User: The target is the UPF0342 protein Plano_0846 from Bacilli, and the binder is a nanobody, numbered sequentially along its chain.

Target sequence: MTVNIYDDINKLESTFRSTDEFKKLEEAVAQVTADQEANELFKTFRDLQITLQQKQTQGEEITEEEMMNAQSTAQEAQQNEKILAMLEAEMGLSQMIEEVNRVLIKPVQSLYESM

Starting nanobody: QWQLVESGGGLVQAGGSLRLSCTASGFPVSLSFMGWYRQTAGNEREWVAFISMSGMTGYADSVKGRFTISRDNAKNTVYLQMNSLKPEDTAVYYCAAITSRGGLRLYYWGQGTPVTVSS

Predicted structure:
């Protein structure tokens, strides 16, 4: 192999771990993990999101009770500073990951555009 | 099932204003990040604005100072106030609910509302 991208990938991973976005998520996860009430509420919130997403994918209706439970759980999560910090940190990190993917895809897309 | 319905689009002269609405059903808008995107024919969807669960907002450079995103949880609705409109703002505007799992973004889109800005 005359070209090896794994050195660059390892450097990217090291840089990624050093970003403010990663550090914010790392700290937020630690704060939730150390707080039993926050950790249990987050699990409830995530399980509910997964359930609603599965129903959306499968075309199933959400009952009135399920909607009320989702609204109540979302309100509780919004009142928990540790959970909010974690969800917002993950969203910020996901933006960075999307940007990296876009950079890598761009040269491939350019080849097809030249056709 | 989840639905996002955009409204408020139309034809407006340059320098004018429009207010777009995005009403959600089947989930509360506070459960996720909400965003506005726009798309012109033959092009990729372009990010315009977001509002986070805590109410933090962000804007694309091309619309900063002209567009304002807001949320009304009681009406389960997100708004985009568009002022000082320019012909380059012409696009179909989409509302999106955005979540993330393991760093991967998941997007749930509305059907879009067309906006045309003429000179």
């Amino acid at each position: 192999m005359t070209v090896n991208i794994y050195d660059d990938i390892n450097k990217l991973e090291s840089t990624f771990r050093s970003t403010d976005e990663f550090k914010k998520l790392e700290e937020a996860v630690a704060q939730v993990t150390a707080d039993q009430e926050a950790n249990e509420l987050f699990k409830t919130f995530r399980d509910l999101q997964i359930t609603l997403q599965q129903k959306q994918t499968q075309g199933e209706e959400i009952t009135e009770e399920e909607m009320m439970n989702a609204q109540s759980t979302a309100q509780e999560a919004q009142q928990n500073e540790k959970i909010l910090a974690m969800l917002e940190a993950e969203m910020g990190l996901s933006q960075m990951i999307e940007e990296v993917n876009r950079v890598l895809i761009k040269p491939v897309q350019s080849l097809y555009e030249s056709m | 099932q989840w639905q996002l319905v955009e409204s408020g689009g139309g034809l407006v002269q340059a320098g004018g204003s429009l207010r777009l609405s995005c009403t959600a059903s089947g989930f509360p808008v506070s459960l996720s990040f909400m965003g506005w995107y726009r798309q012109t024919a033959g092009n990729e969807r372009e990010w315009v604005a977001f509002i986070s669960m805590s109410g933090m907002t962000g804007y694309a450079d091309s619309v900063k100072g002209r567009f304002t995103i807001s949320r009304d949880n009681a009406k389960n609705t997100v708004y985009l106030q568009m002022n000082s409109l320019k012909p380059e703002d012409t696009a179909v505007y989409y509302c999106a609910a955005i979540t993330s799992r393991g760093g991967l973004r998941l997007y749930y889109w509305g059907q879009g509302t067309p906006v045309t800005v003429s000179s």

Advisor: All structures and binding effects here are computed predictions that experiments would still have to confirm.

User: What does S52V do in the first trial?

Advisor: S52V is predicted to be strongly deleterious. Ser52 in CDR2 hydrogen-bonds to the target's Glu88, and with valine there the nanobody has no reliable modelled pose. The likely cause is that a branched, nonpolar side chain replaces a hydroxyl suited to the carboxylate. The starting design remains the parent.

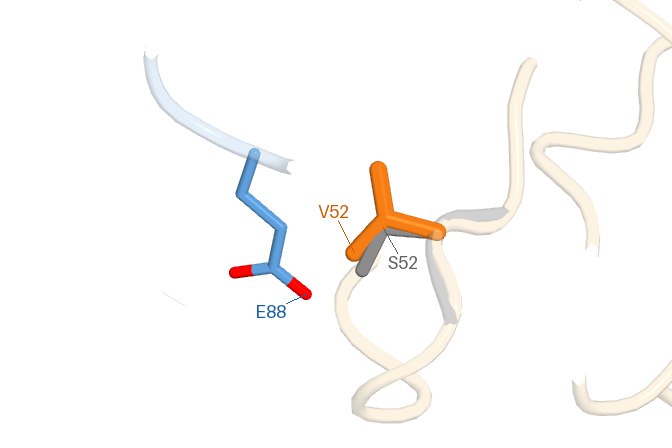
S52V is overlaid on the parent's pose near target Glu88, with the old side chain gray, the new one orange and the target's residues blue. In every panel, a dashed line is a polar contact in that particular model; the discussion ignores those that don't recur across predictions.

User: How about L31Y in CDR1?

Advisor: The calculation heavily disfavors L31Y. Leu31 nestles against target Phe45, Gln49 and Ala74, and its backbone hydrogen-bonds to Gln49. The variant cannot be placed with confidence, which suggests that tyrosine is too long or too polar for this niche.

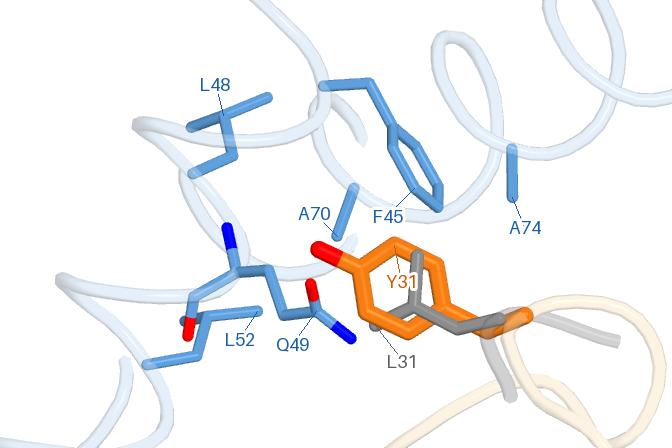
L31Y is shown among target Phe45, Leu48, Gln49, Leu52, Ala70 and Ala74.

User: And R105S in CDR3?

Advisor: R105S is predicted to diminish binding sharply. Arg105 lies along target Met91, Ser94, Gln95 and Glu98, hydrogen-bonding to Ser94, Gln95 and the backbone of Met91. Serine is probably too short to span that stretch of helix, and no dependable pose emerges.

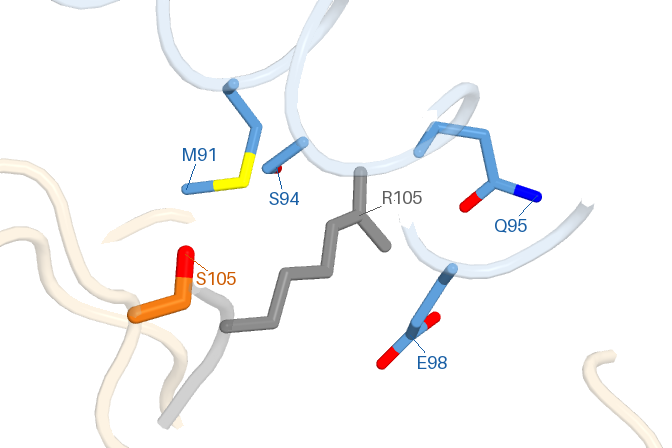
R105S is overlaid on the parent's pose beside target Met91, Ser94, Gln95 and Glu98.

User: What happens with G103Q+R105E?

Advisor: This pair badly underperforms in silico. Gly103 in CDR3 only grazes target Glu90, Ser94 and Ile97, while Arg105 is extensively engaged. Glutamate would remove arginine's hydrogen-bond donors and bring negative charge near target Glu98. That could explain the uncertain pose, though the trial does not separate the two mutations.

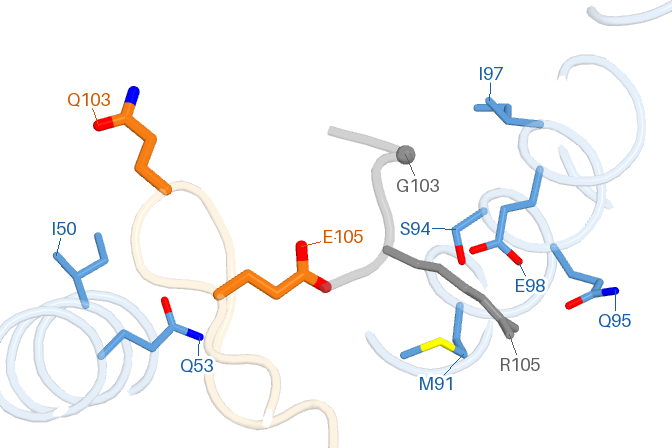
G103Q+R105E is overlaid on the parent's pose, with target residues including Met91, Ser94, Ile97 and Glu98.

User: How does G26N+G102N fare?

Advisor: G26N+G102N is predicted to be beneficial and becomes the parent. In CDR1, Gly26 hardly reaches target Ile62 and Met67, whereas Asn26 rests against Ile62. In CDR3, Asn102 keeps glycine's backbone hydrogen bond to target Glu90. Binder Trp2 loses contact with target Leu52 and Gln53, and binder Met53 with target Phe45. The added packing may outweigh those losses, but neither mutation can be credited alone.

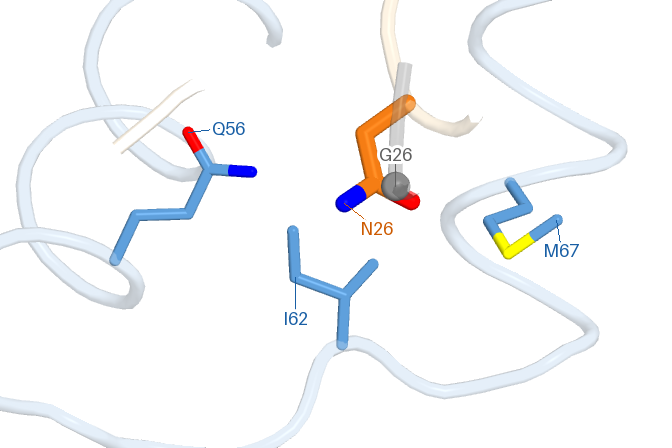
G26N is shown with target Gln56, Ile62 and Met67.

User: What does S30T+S52H do to that parent?

Advisor: It is strongly disfavored by the calculation. Ser30 in CDR1 only brushes target Gln78, Ser52 still hydrogen-bonds to target Glu88, and the variant has no convincing pose. Given the S52V result, losing the small hydroxyl side chain at 52 is the likelier cause, although Thr30 may contribute.

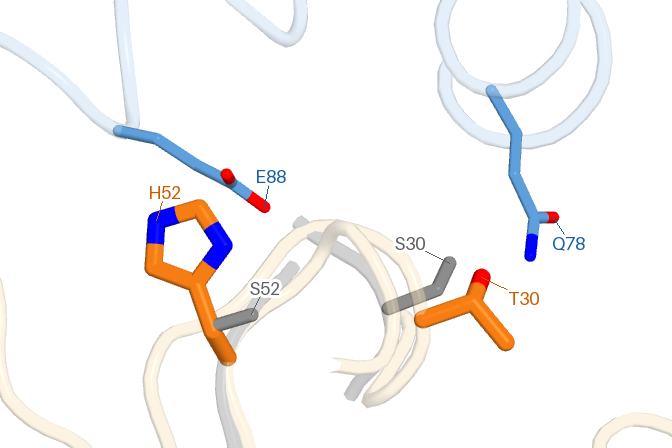
S30T+S52H is overlaid on the parent's pose near target Gln78 and Glu88.

User: What about Y107H?

Advisor: Y107H is predicted to diminish binding greatly. Tyr107 in CDR3 both leans on target Glu98 and hydrogen-bonds to it, while histidine makes only marginal contact. Binder Arg105 gains a salt bridge to Glu98, apparently without making up the loss. Tyrosine's reach and hydroxyl seem to matter here.

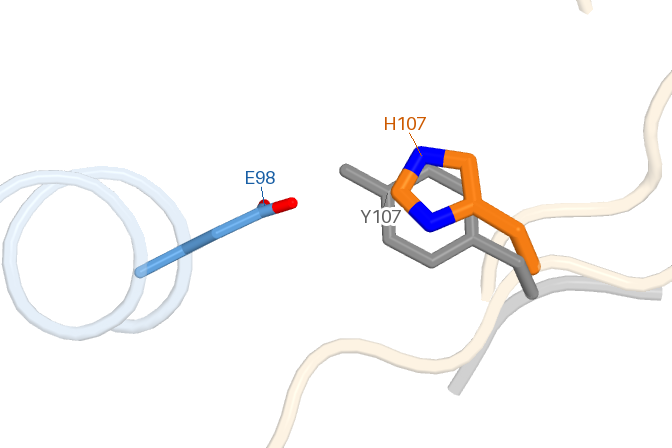
Y107H is shown beside target Glu98.

User: And N26D?

Advisor: N26D is predicted to be highly deleterious. Asn26 sits against target Ile62, but the aspartate variant cannot be positioned reliably. The two side chains are similar in shape, so charge is the probable reason: the same target loop carries Glu60 and Glu61, which would repel a carboxylate.

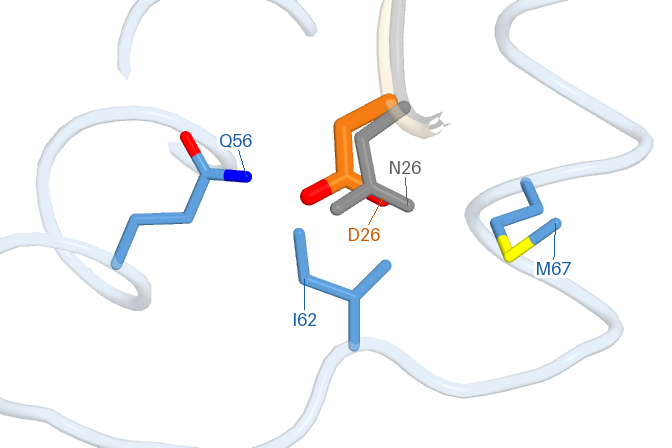
N26D is overlaid on the parent's pose near target Gln56, Ile62 and Met67.

User: How does S100Y+Y107N compare with the parent?

Advisor: It underperforms by a wide margin in silico. In the parent's CDR3, Ser100 touches and hydrogen-bonds to target Glu90, and Tyr107 does the same with target Glu98. No trustworthy pose remains. Since Y107H is already costly, shortening residue 107 may be enough to explain this, leaving the effect of Tyr100 unknown.

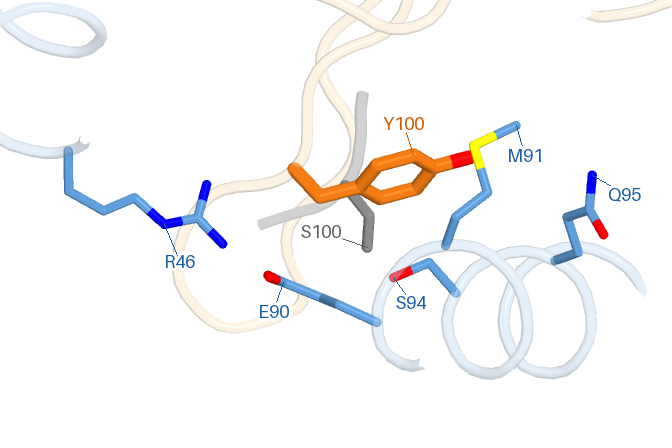
S100Y is shown with target Arg46, Glu90, Met91, Ser94 and Gln95.

User: What does M53L do in CDR2?

Advisor: M53L is predicted to boost binding and is carried forward. Met53 contacts target Leu87, whereas Leu53 settles against target Phe45 and makes a backbone hydrogen bond to Gln78. Backbone hydrogen bonds from binder Ser54 to target Glu88 and from binder Gly103 to target Glu90 disappear. Leucine, branched and less flexible, may fit this hydrophobic patch better.

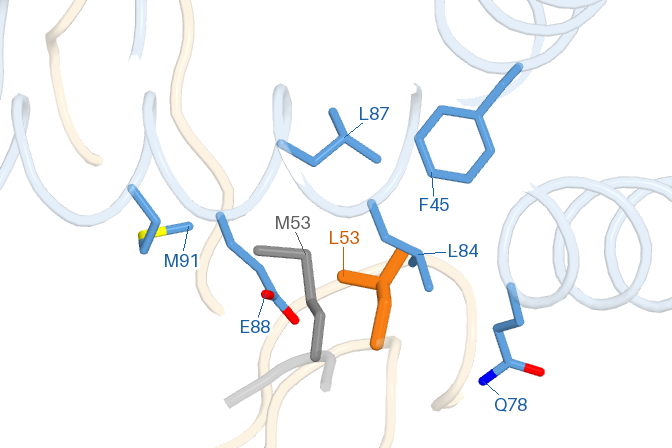
M53L is shown among target Phe45, Gln78, Leu84, Leu87, Glu88 and Met91.

User: And F27G in CDR1?

Advisor: The calculation strongly disfavors F27G. Phe27 presses against target Leu52, and without its ring the pose becomes uncertain. Glycine removes that hydrophobic contact and may also loosen the loop.

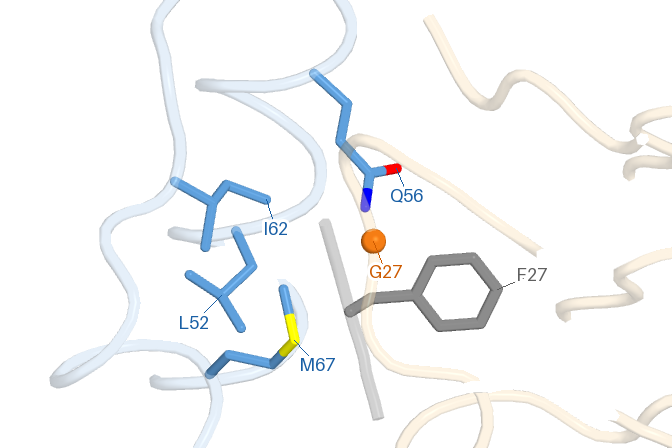
F27G is shown with target Leu52, Gln56, Ile62 and Met67.

User: What comes of S30M+T99L?

Advisor: S30M+T99L is predicted to be neutral, so the parent stays. Met30 lies against target Ala74, Gln75 and Gln78, a surface that serine only skims. Leu99 in CDR3 keeps threonine's contact with target Gln49 and adds Gln53. Elsewhere, binder Gln1 and Trp2 gain backbone hydrogen bonds to target Glu60 and Gln56, respectively. The contacts do not explain why these gains bring no advantage.

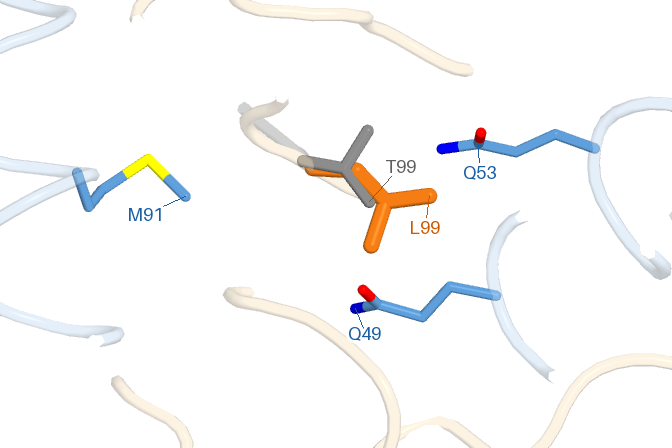
T99L is shown with target Gln49, Gln53 and Met91.

User: How about P28L+S100W?

Advisor: That combination is predicted to be severely deleterious. Pro28 in CDR1 fits against target Met67, Ala70 and Gln71, and Ser100 against target Glu90 and Met91. Both replacements add bulk, and the variant has no credible pose. From this trial alone, either could be responsible.

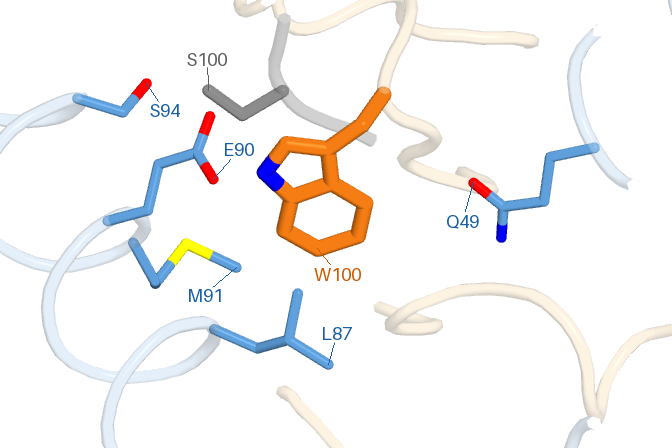
S100W is shown with target Gln49, Leu87, Glu90, Met91 and Ser94.

User: And T99V+S100F?

Advisor: T99V+S100F outperforms the parent in silico and replaces it. Val99 keeps the contact with target Gln49. Phe100 covers target Glu90 and Met91 as serine does, extends to Ser94 and adds a backbone hydrogen bond to Arg46. Binder Phe50 now meets target Met91 while binder Ile98 leaves it, and binder Leu53 reaches target Leu87, though hydrogen bonds to target Gln78 and Glu88 are lost. Broader nonpolar packing plausibly explains the pair's gain, and position 100 evidently has room for a ring.

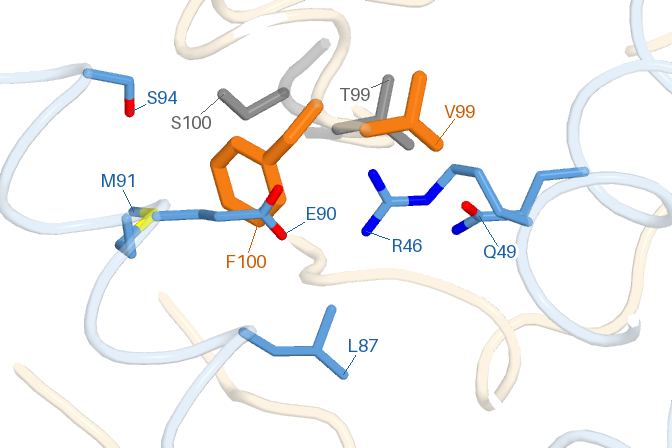
T99V+S100F is shown with target Arg46, Gln49, Leu87, Glu90, Met91 and Ser94.

User: What does G103Q do on its own?

Advisor: G103Q is predicted to diminish binding substantially. Like glycine, Gln103 scarcely meets target Ser94 and Ile97, so its own contacts offer no explanation. Elsewhere, hydrogen bonds to target Gln78 and Glu88 return, but binder Phe50 and Leu53 lose their packing on target Met91 and Leu87, and Phe100 loses its bond to target Arg46. Glycine may allow a CDR3 shape that seats the rest of the interface well.

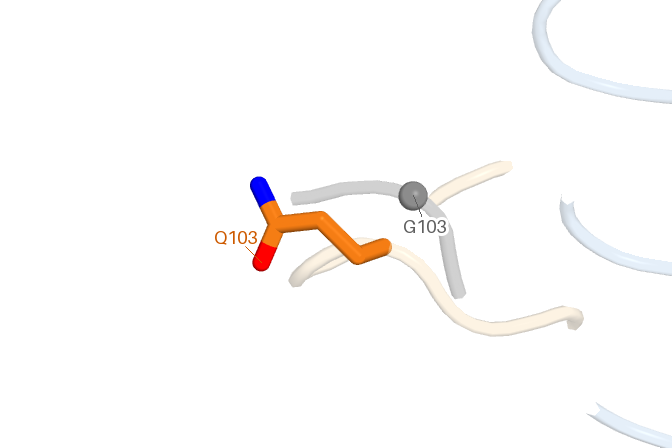
G103Q is shown with no target residue close enough to be drawn.

User: What is the effect of Y108S?

Advisor: Y108S is favored by the calculation and joins the parent. Tyr108 in CDR3 rests on target Gln53, whereas serine hydrogen-bonds to it. Binder Gln3 takes over from Trp2 against target Gln56, and binder Asn26 gains contact with target Glu61 and a hydrogen bond to the backbone of Ile62. Phe100 gives up its bond to target Arg46, so that bond seems dispensable. A small hydroxyl side chain may suit the glutamine's amide and let this edge of the interface settle.

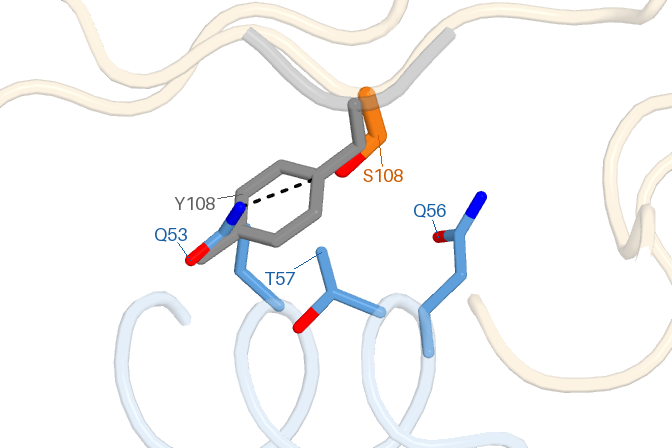
Y108S is shown with target Gln53, Gln56 and Thr57.

User: And P28L by itself?

Advisor: P28L markedly underperforms in silico. Pro28 is tucked against target Met67, Ala70 and Gln71, and the leucine variant cannot be placed reliably. Proline's compact ring probably both fits this surface and holds CDR1 in shape. This mutation could also account for the P28L+S100W result, so tryptophan at 100 remains an open question.

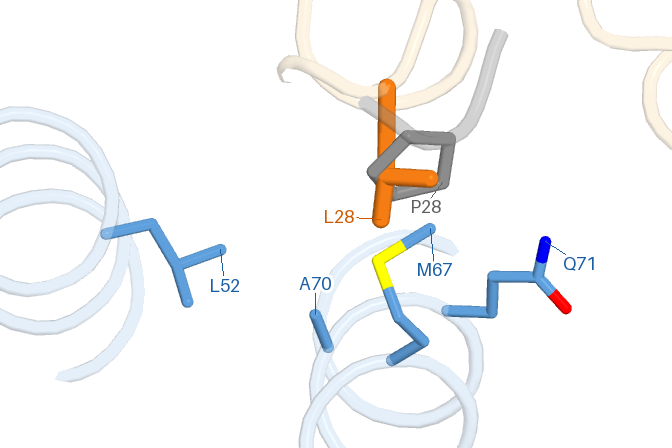
P28L is shown with target Leu52, Met67, Ala70 and Gln71.

User: Which design is best overall?

Advisor: The calculation favors G26N+M53L+T99V+S100F+G102N+Y108S, which far outperforms the starting nanobody in silico and has a confidently predicted interface.

Final sequence: QWQLVESGGGLVQAGGSLRLSCTASNFPVSLSFMGWYRQTAGNEREWVAFISLSGMTGYADSVKGRFTISRDNAKNTVYLQMNSLKPEDTAVYYCAAIVFRNGLRLYSWGQGTPVTVSS

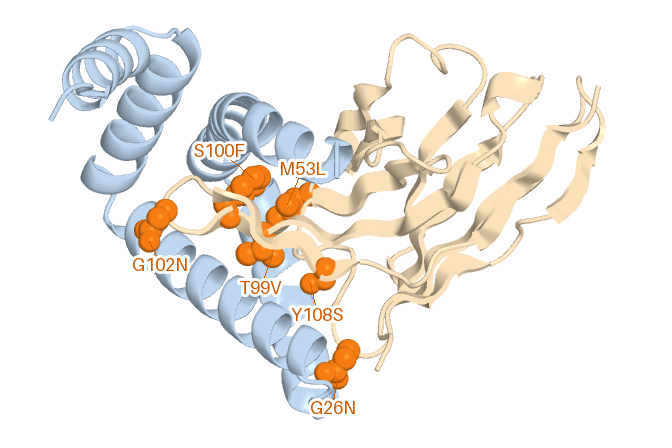
The whole final complex is shown with the target pale blue, the binder pale orange and the side chains that differ from the start as orange spheres.

User: What does this target want from a binder?

Advisor: The predictions favor close-fitting nonpolar side chains on its helices, supported by well-placed hydrogen bonds. In CDR1, that means Phe27 on target Leu52, Pro28 on target Met67, Ala70 and Gln71, and Leu31 on target Phe45, Gln49 and Ala74, with neutral Asn26 beside the acidic loop. In CDR2, they favor Leu53 on target Phe45 and Leu87, and serine at 52, although its early bond to target Glu88 is not among the final contacts.

In CDR3, they favor the long, positive Arg105 along the target helix from Met91 to Glu98, where it forms a salt bridge in the final design, and Tyr107 reaching that same glutamate. Val99 and Phe100 are favored as a pair, against target Gln49 and the surface around Met91, and a small polar Ser108 suits target Gln53.

The predictions argue against a negative charge at binder position 26, removing the ring at 27, leucine at 28, tyrosine at 31, valine at 52, glutamine in place of Gly103, and shorter side chains at 105 or 107. Extra contacts alone do not guarantee better predicted binding.